# Reshaping a minibinder for a bacterial helix-turn-helix regulator

The target is a bacterial helix-turn-helix transcriptional regulator, or possibly one domain of it. Its site is a patch of helices and loops, faced by a helix and neighboring strands of a 92-residue minibinder. All structures and binding outcomes here are computed estimates, and none has been measured.

Target sequence: MVYQLNSSKLKLIRGLMGVTQKQFADLVGVDTKSVSAWEVGRSIANQDNVKRVVQFVGEKNFEQIDAWFYNTDTQRLMNDLQRKVSPTCVH

Starting binder: SLEEYRKRFSSITLIALNLQANVLLGYWKAEEKKGKKLKSKEVKLLGGIIVKGTKLSKNKVKVTTRDKKTGIIADFIVDVKTNEVELISMKQ

A model of the two together, with the target as the first chain:
């Protein structure tokens, strides 16, 4: 399976983890400067680094994030994470 | 009921709980290499929700959440190998 990782998807993942770029890099096993460059779109993570991210996140979780990315306004999702993460329903 | 409460969690919230459990396991692995024996740690999600993690095994974390709106305190078991999140208790 070939996974794709862009800056928006990476920002979402790190936001869900609740960690800094340095903490993310340490946990995933990549260079901190690379994480910064990927998030601003200065460079694109190579497939070895994408695999490291997917291994940490889990393939199932990554695929669900992909689905959310395609079907969800990314900006609205990031605003919800910054506000809070809690159970909510209409009922 | 527990079953009804579980259905109220958004998919994104469940993913966040799963990823937080992975972060905690990484933290505990690092502390164990230093010879420390740690079983719990409090972690905050974005938005100010307090999440406490308790290590259950190599791949399982109990995650406790507090919902400020309802006052509900909930416990989940997160399996980081299967990425499954199971709500096991709630109280208000």
């Amino acid at each position: 399976m070939v996974y794709q990782l862009n800056s928006s998807k990476l920002k979402l993942i790190r936001g869900l983890m609740g960690v800094t770029q340095k903490q993310f890099a340490d946990l995933v096993g990549v260079d901190t400067k690379s994480v910064s460059a990927w998030e601003v779109g200065r460079s694109i993570a190579n497939q070895d680094n994408v695999k490291r991210v997917v291994q940490f996140v889990g393939e199932k979780n990554f695929e669900q994030i992909d689905a959310w990315f395609y079907n969800t306004d990314t900006q609205r999702l990031m605003n919800d994470l910054q506000r809070k993460v809690s159970p909510t329903c209409v009922h | 009921s527990l079953e009804e409460y579980r259905k109220r969690f958004s998919s994104i919230t469940l993913i966040a709980l799963n990823l937080q459990a992975n972060v905690l396991l990484g933290y505990w692995k690092a502390e164990e290499k230093k010879g420390k024996k740690l079983k719990s740690k409090e972690v905050k999600l974005l938005g100010g929700i307090i999440v406490k993690g308790t290590k259950l095994s190599k791949n399982k974390v109990k995650v406790t959440t507090r919902d400020k709106k309802t006052g509900i305190i909930a416990d989940f078991i997160v399996d980081v190998k299967t990425n499954e999140v199971e709500l096991i208790s709630m109280k208000q």

Each mutant makes replacements in the binder and is compared with the best design so far.

## Asn22→Arg/Thr65→Ile

On the binder's interface helix, Asn22 only grazes target Phe56, while Thr65, on a strand, has no steady contact. What does replacing them do?

Prediction: Binding is stronger, and both replacements are kept. The binder shifts, with Arg22 lying against target Phe56 and Val57 and hydrogen-bonding to their backbone. Arginine's reach probably helps, though Ile65, still off the interface, may contribute.

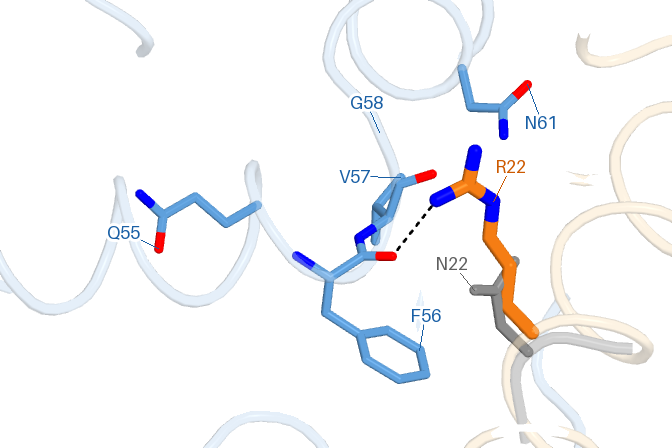
Asn22→Arg near target Phe56 and Val57, with the old side chain gray, the new one orange and target residues blue. Only one of the repeated predictions is pictured each time, with dashes for its possible hydrogen bonds; the text counts only contacts that most of the models share.

## Tyr5→Gly/Ala30→Lys

Neither Tyr5, in the first helix, nor Ala30, on the interface helix, now touches the target steadily. Can they matter?

Prediction: This mutant binds more strongly and becomes the best design so far. In a shifted pose, Lys30 hydrogen-bonds to the backbone of target Asp26, whose negative charge may also suit it. Gly5 makes no contact, and its share is unknown.

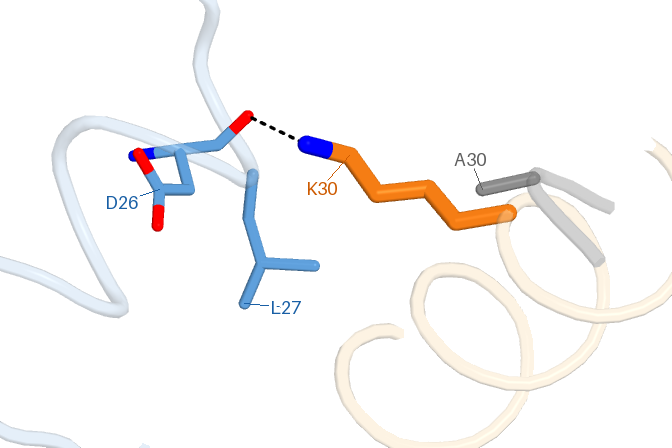
Ala30→Lys beside target Asp26 and Leu27.

## Ile15→Ala/Arg22→Tyr

Helix residue Ile15 rests against target Gln64 and Ile65, and Arg22 holds Phe56 and Val57. Will a methyl group and a ring serve?

Prediction: Binding is far weaker, so the mutant is dropped. No reliable pose emerges. Lost nonpolar bulk or lost arginine hydrogen bonds could be responsible.

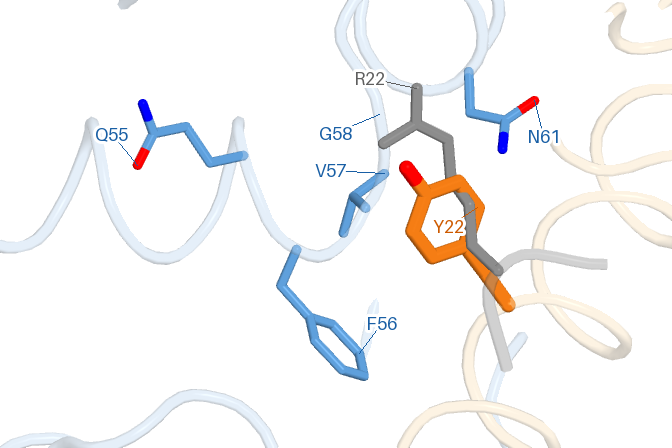
Arg22→Tyr near target Phe56, Val57 and Asn61.

## Arg22→Gln/Lys44→Thr

Arg22 both hydrogen-bonds to and leans on target Phe56 and Val57, whereas Lys44, on the first strand, has no steady partner. How do shorter, neutral residues fare?

Prediction: Much weaker binding leaves the best design unchanged. The pose moves, and Gln22 keeps the backbone bonds but loses the packing. Hydrogen bonds alone may be insufficient, although Thr44 could also cost something without touching the target.

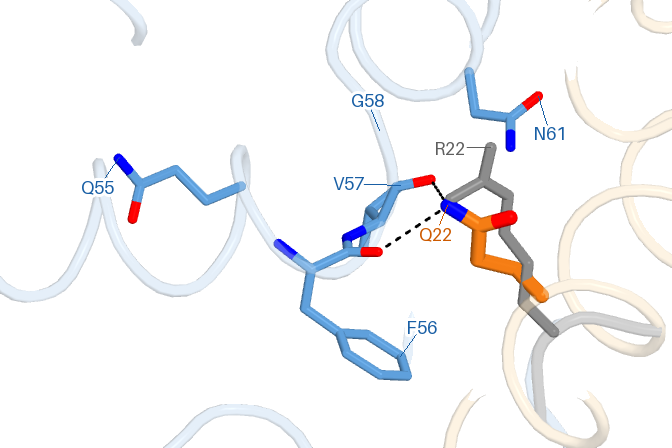
Arg22→Gln beside target Phe56 and Val57.

## Ala16→Gln/Lys44→Arg

Ala16, on the helix, meets target Leu16, and Lys44 has no regular contact. Is there room for larger side chains?

Prediction: Binding is about the same, and neither replacement is kept. Gln16 still meets Leu16, and Arg44 finds no partner. As the pose shifts, binder Leu46 gains a backbone hydrogen bond to target Gly18, with no evident net benefit.

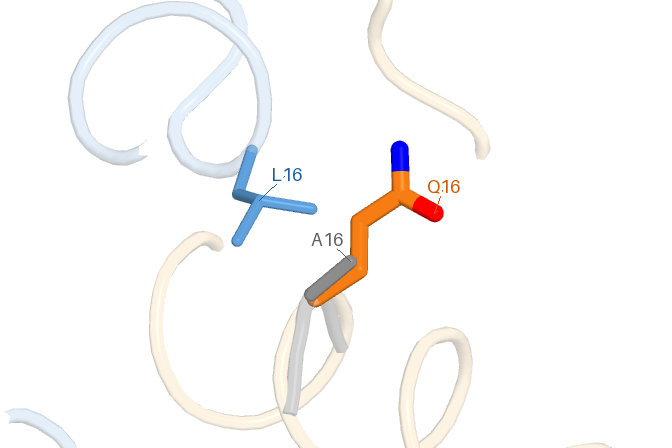
Ala16→Gln next to target Leu16.

## Ile12→Lys/Lys41→Leu

Helix residue Ile12 sits against target Leu16 and Trp68, while Lys41, on the first strand, makes no steady contact. What if charged and nonpolar trade places?

Prediction: Binding is far stronger, making this the best design so far. Lys12 keeps both partners, presumably through its hydrocarbon stem, and Leu41 stays off the interface.

The binder resettles: Ile15 reaches target Asn61, Leu45 meets target Gly18, and Leu46 forms a backbone hydrogen bond with that glycine. Binder Val23 and Tyr27 lose target Phe56 and Gln23, respectively. The new seating may explain the gain, but neither replacement can be credited alone.

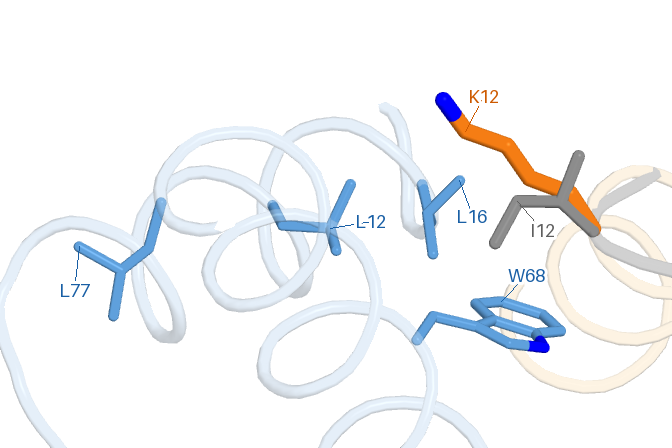
Ile12→Lys among target Leu12, Leu16, Trp68 and Leu77.

## Leu45→Phe/Leu46→Ile

On the first strand, Leu45 touches target Gly18, and Leu46 bonds to its backbone while covering the Gly18–Thr20 loop. Will other nonpolar shapes do?

Prediction: The mutant binds far more weakly and is discarded. Phe45 spreads across target Met17, Gly18 and Val19, and Ile46 retains leucine's contacts, so the contacts do not explain the loss.

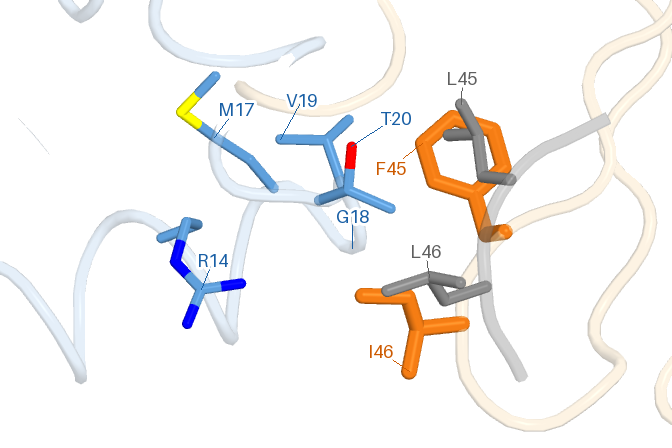
Leu45→Phe/Leu46→Ile along target Met17 to Thr20.

## Leu19→Asn/Leu45→Val

Mid-helix, Leu19 nestles among target Leu16, Met17, Val57 and Asn61, while Leu45 touches Gly18. What happens with a polar residue and a smaller one?

Prediction: Binding weakens sharply, and both leucines stay. Asn19 hydrogen-bonds to target Asn61 but loses Val57, and Val45 still touches Gly18. Binder Ile15 and Arg22 also lose contacts. An amide probably suits this greasy patch poorly.

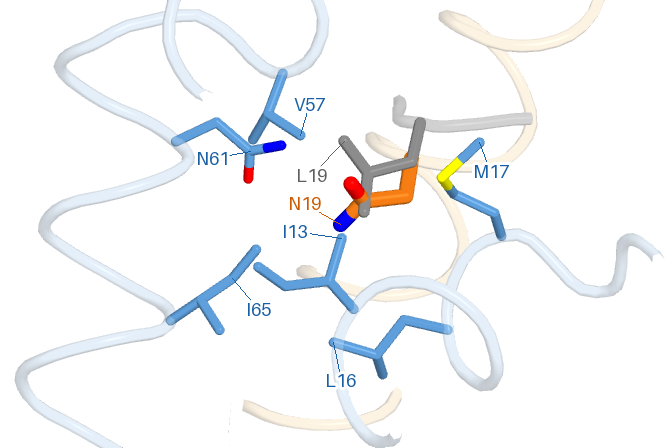
Leu19→Asn among target Leu16, Met17, Val57 and Asn61.

## Tyr27→Phe/Lys44→Ile

Tyr27, on the helix, lies against target Leu27, and Lys44 has no steady partner. Does removing a hydroxyl and a charge matter?

Prediction: Far weaker binding rules this mutant out. Phe27 keeps target Leu27 and adds Gln23, while Ile44 remains unengaged. These contacts offer no clear explanation.

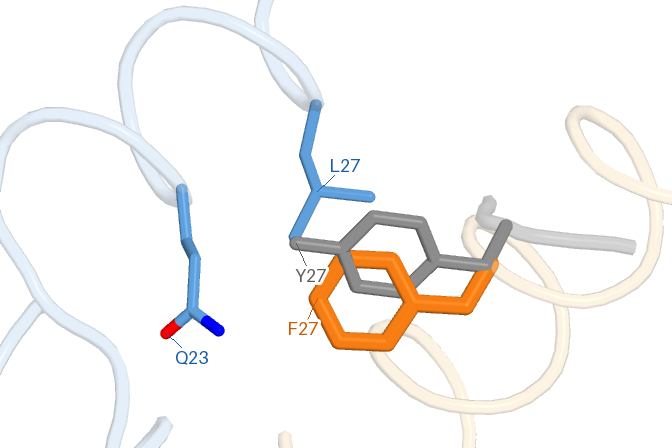
Tyr27→Phe beside target Gln23 and Leu27.

## Ser11→Asp/Tyr27→Lys

Helix residue Ser11 brushes target Trp68, and Tyr27 leans on Leu27. How are charges received here?

Prediction: Binding is much weaker, and the pair is dropped. Asp11 only skims target Trp68, as Lys27 does Gln23 and Leu27. The binder shifts, and Leu45 and Leu46 release target Gly18, a plausible source of the loss.

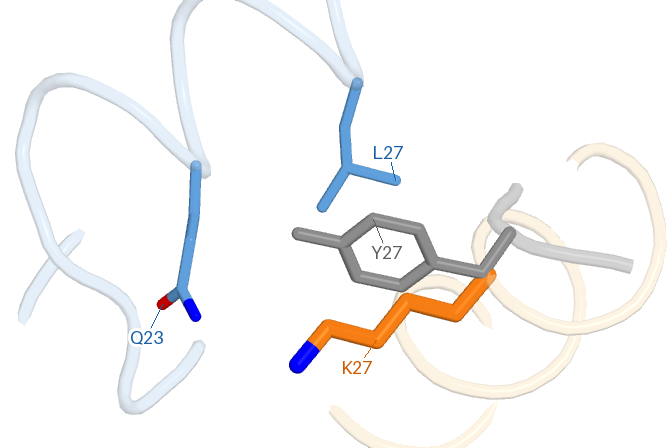
Tyr27→Lys near target Gln23 and Leu27.

## Lys12→Ile/Lys30→Met

Lys12 touches target Leu16 and Trp68, and Lys30 bonds to the Asp26 backbone. What do nonpolar residues do instead?

Prediction: Binding hardly changes, so the lysines remain. Ile12 keeps the same partners, and Met30 trades the hydrogen bond for packing against target Asp26 and Leu27. Neither charge seems essential, hinting that Leu41 mattered in the earlier gain, though the present replacements could offset each other.

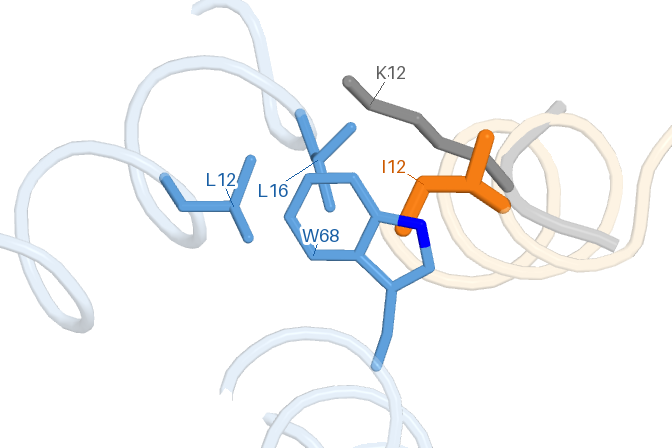
Lys12→Ile near target Leu12, Leu16 and Trp68.

## Leu19→Arg/Leu46→Ser

Leu19 occupies the patch around target Met17 and Val57, and Leu46 covers the Gly18–Thr20 loop. Can polar side chains stand in?

Prediction: Binding falls steeply, and the mutant is set aside. With no dependable pose, reasons are tentative: arginine may force charge into nonpolar surroundings, and serine may leave the loop uncovered.

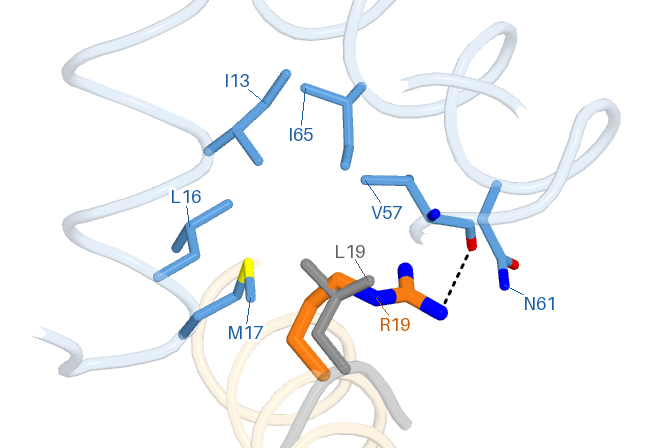
Leu19→Arg among target Leu16, Met17, Val57 and Asn61.

## Gln20→Tyr/Leu45→His

Helix residue Gln20 hydrogen-bonds to the target's Leu16 backbone and touches Met17, while Leu45 meets Gly18. How do rings fare?

Prediction: This mutant binds far more weakly and is not kept. Tyr20 loses the bond and only grazes target Met17, and His45 disengages. In the shifted pose, binder Lys12 and Ala16 leave target Leu16, suggesting a poorly seated helix.

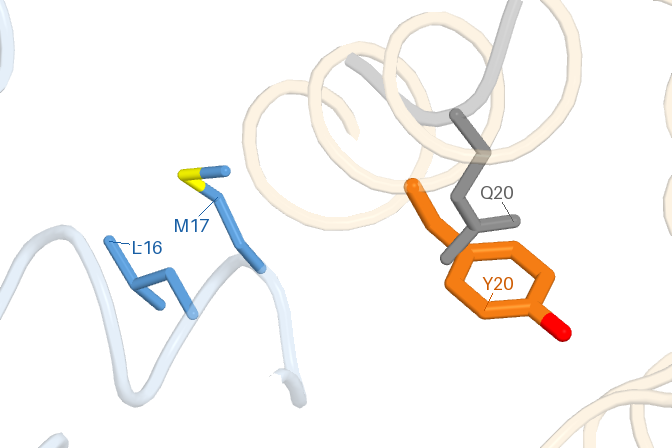
Gln20→Tyr beside target Leu16 and Met17.

## Ile15→Thr/Ala16→Val

Ile15 spans target Asn61, Gln64, Ile65 and Trp68, and Ala16 touches Leu16. What do threonine and valine bring?

Prediction: Binding is far weaker, so the best design stands. The binder shifts, Thr15 loses target Gln64 and Ile65, and Val16 meets Leu81 instead of Leu16. As with alanine, position 15 may lack nonpolar bulk, and both newcomers branch near the backbone, which helices tend to disfavor.

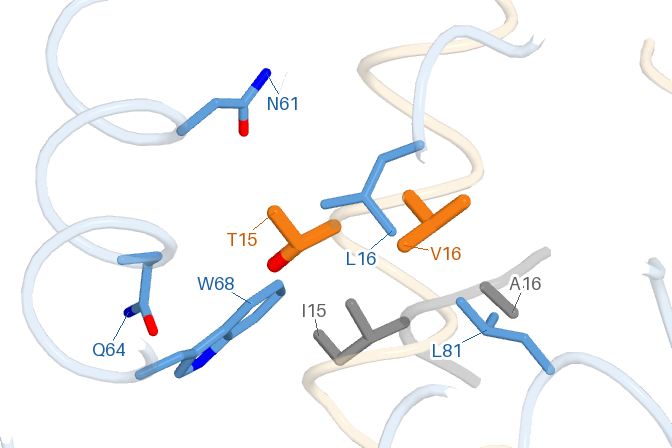
Ile15→Thr/Ala16→Val near target Leu16, Asn61, Trp68 and Leu81, with the old binder overlaid on the new pose.

## Leu45→Val/Leu46→Phe

Both strand leucines touch target Gly18, with Leu46 also bonding to its backbone and reaching Val19 and Thr20. What if one shrinks and the other grows?

Prediction: A large drop in binding means the leucines stay. Val45 only brushes target Gly18, and Phe46 moves to Leu16, giving up the backbone bond. The ring may fit the loop badly.

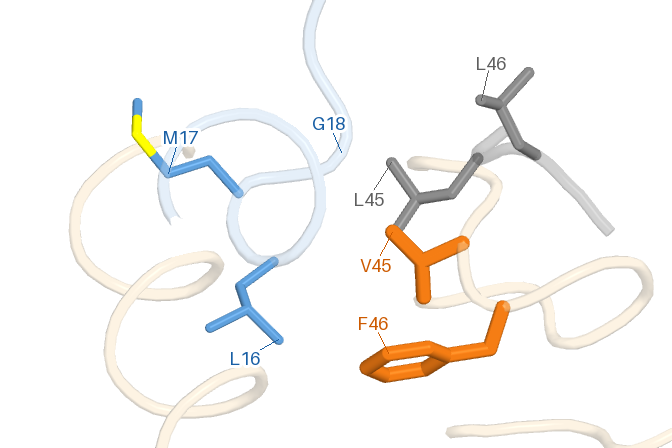
Leu45→Val/Leu46→Phe near target Leu16, Met17 and Gly18, with the old binder overlaid on the new pose.

## Lys12→Phe/Leu46→Ile

Lys12 lies against target Leu16 and Trp68, and Leu46 holds the Gly18–Thr20 loop. How do an aromatic ring and leucine's isomer compare?

Prediction: Binding is weaker, and neither replacement is adopted. Phe12 adds target Leu12, but Ile46 leaves the loop for Gly15. Lost loop contact may contribute, yet the earlier Ile46 mutant kept it and fared poorly too.

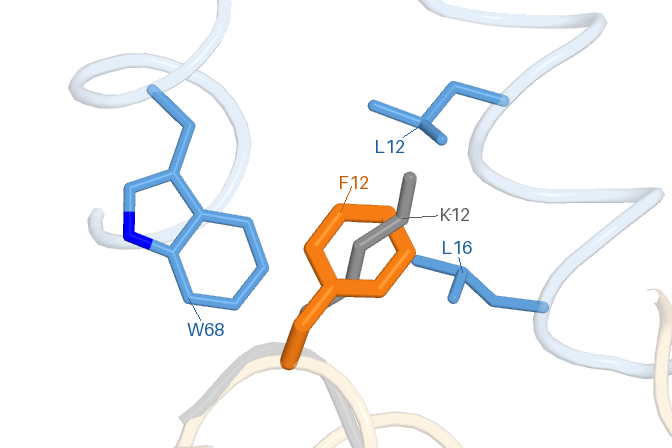
Lys12→Phe among target Leu12, Leu16 and Trp68.

## What this target wants from a binder

The best design overall carries Tyr5→Gly/Ile12→Lys/Asn22→Arg/Ala30→Lys/Lys41→Leu/Thr65→Ile. Its interface is confidently modelled, and its predicted binding is far stronger than the starting binder's.

Final binder: SLEEGRKRFSSKTLIALNLQARVLLGYWKKEEKKGKKLKSLEVKLLGGIIVKGTKLSKNKVKVTIRDKKTGIIADFIVDVKTNEVELISMKQ

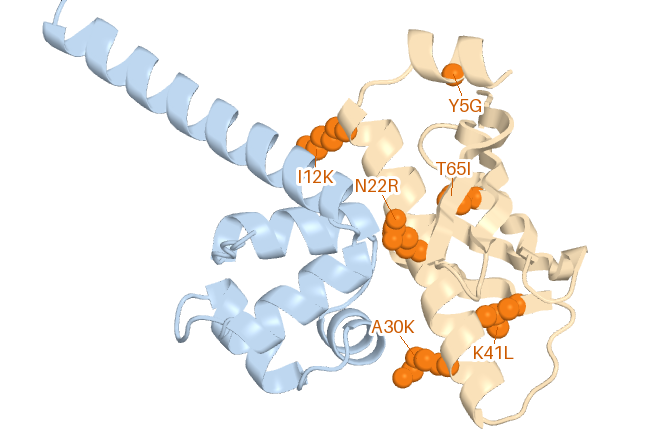
The final complex, with the target pale blue, the binder pale orange and side chains that differ from the start as orange spheres.

The predictions favor a helix with a nonpolar center: binder Ile15 against target Ile65 and Trp68, and Leu19 against Leu16, Met17 and Val57. Binder Val23 extends this face to target Val19 and Leu27, with Tyr27 alongside. Around it, the favored design places hydrogen-bond donors at the target backbone: Gln20 at Leu16, and Arg22, long enough to pack as well, at Phe56 and Val57. On the strand, the predictions favor Leu45 and Leu46 against the target's Gly18 loop.

Binder positions 12 and 30 appear more flexible, accepting lysines or an isoleucine and methionine pair. Since replacements came in pairs, the cautions are inferences: avoid small or polar residues at 15, polar ones at 19, rings at 20 or 22, and replacing Tyr27 or the strand leucines. Added contacts alone do not guarantee stronger predicted binding.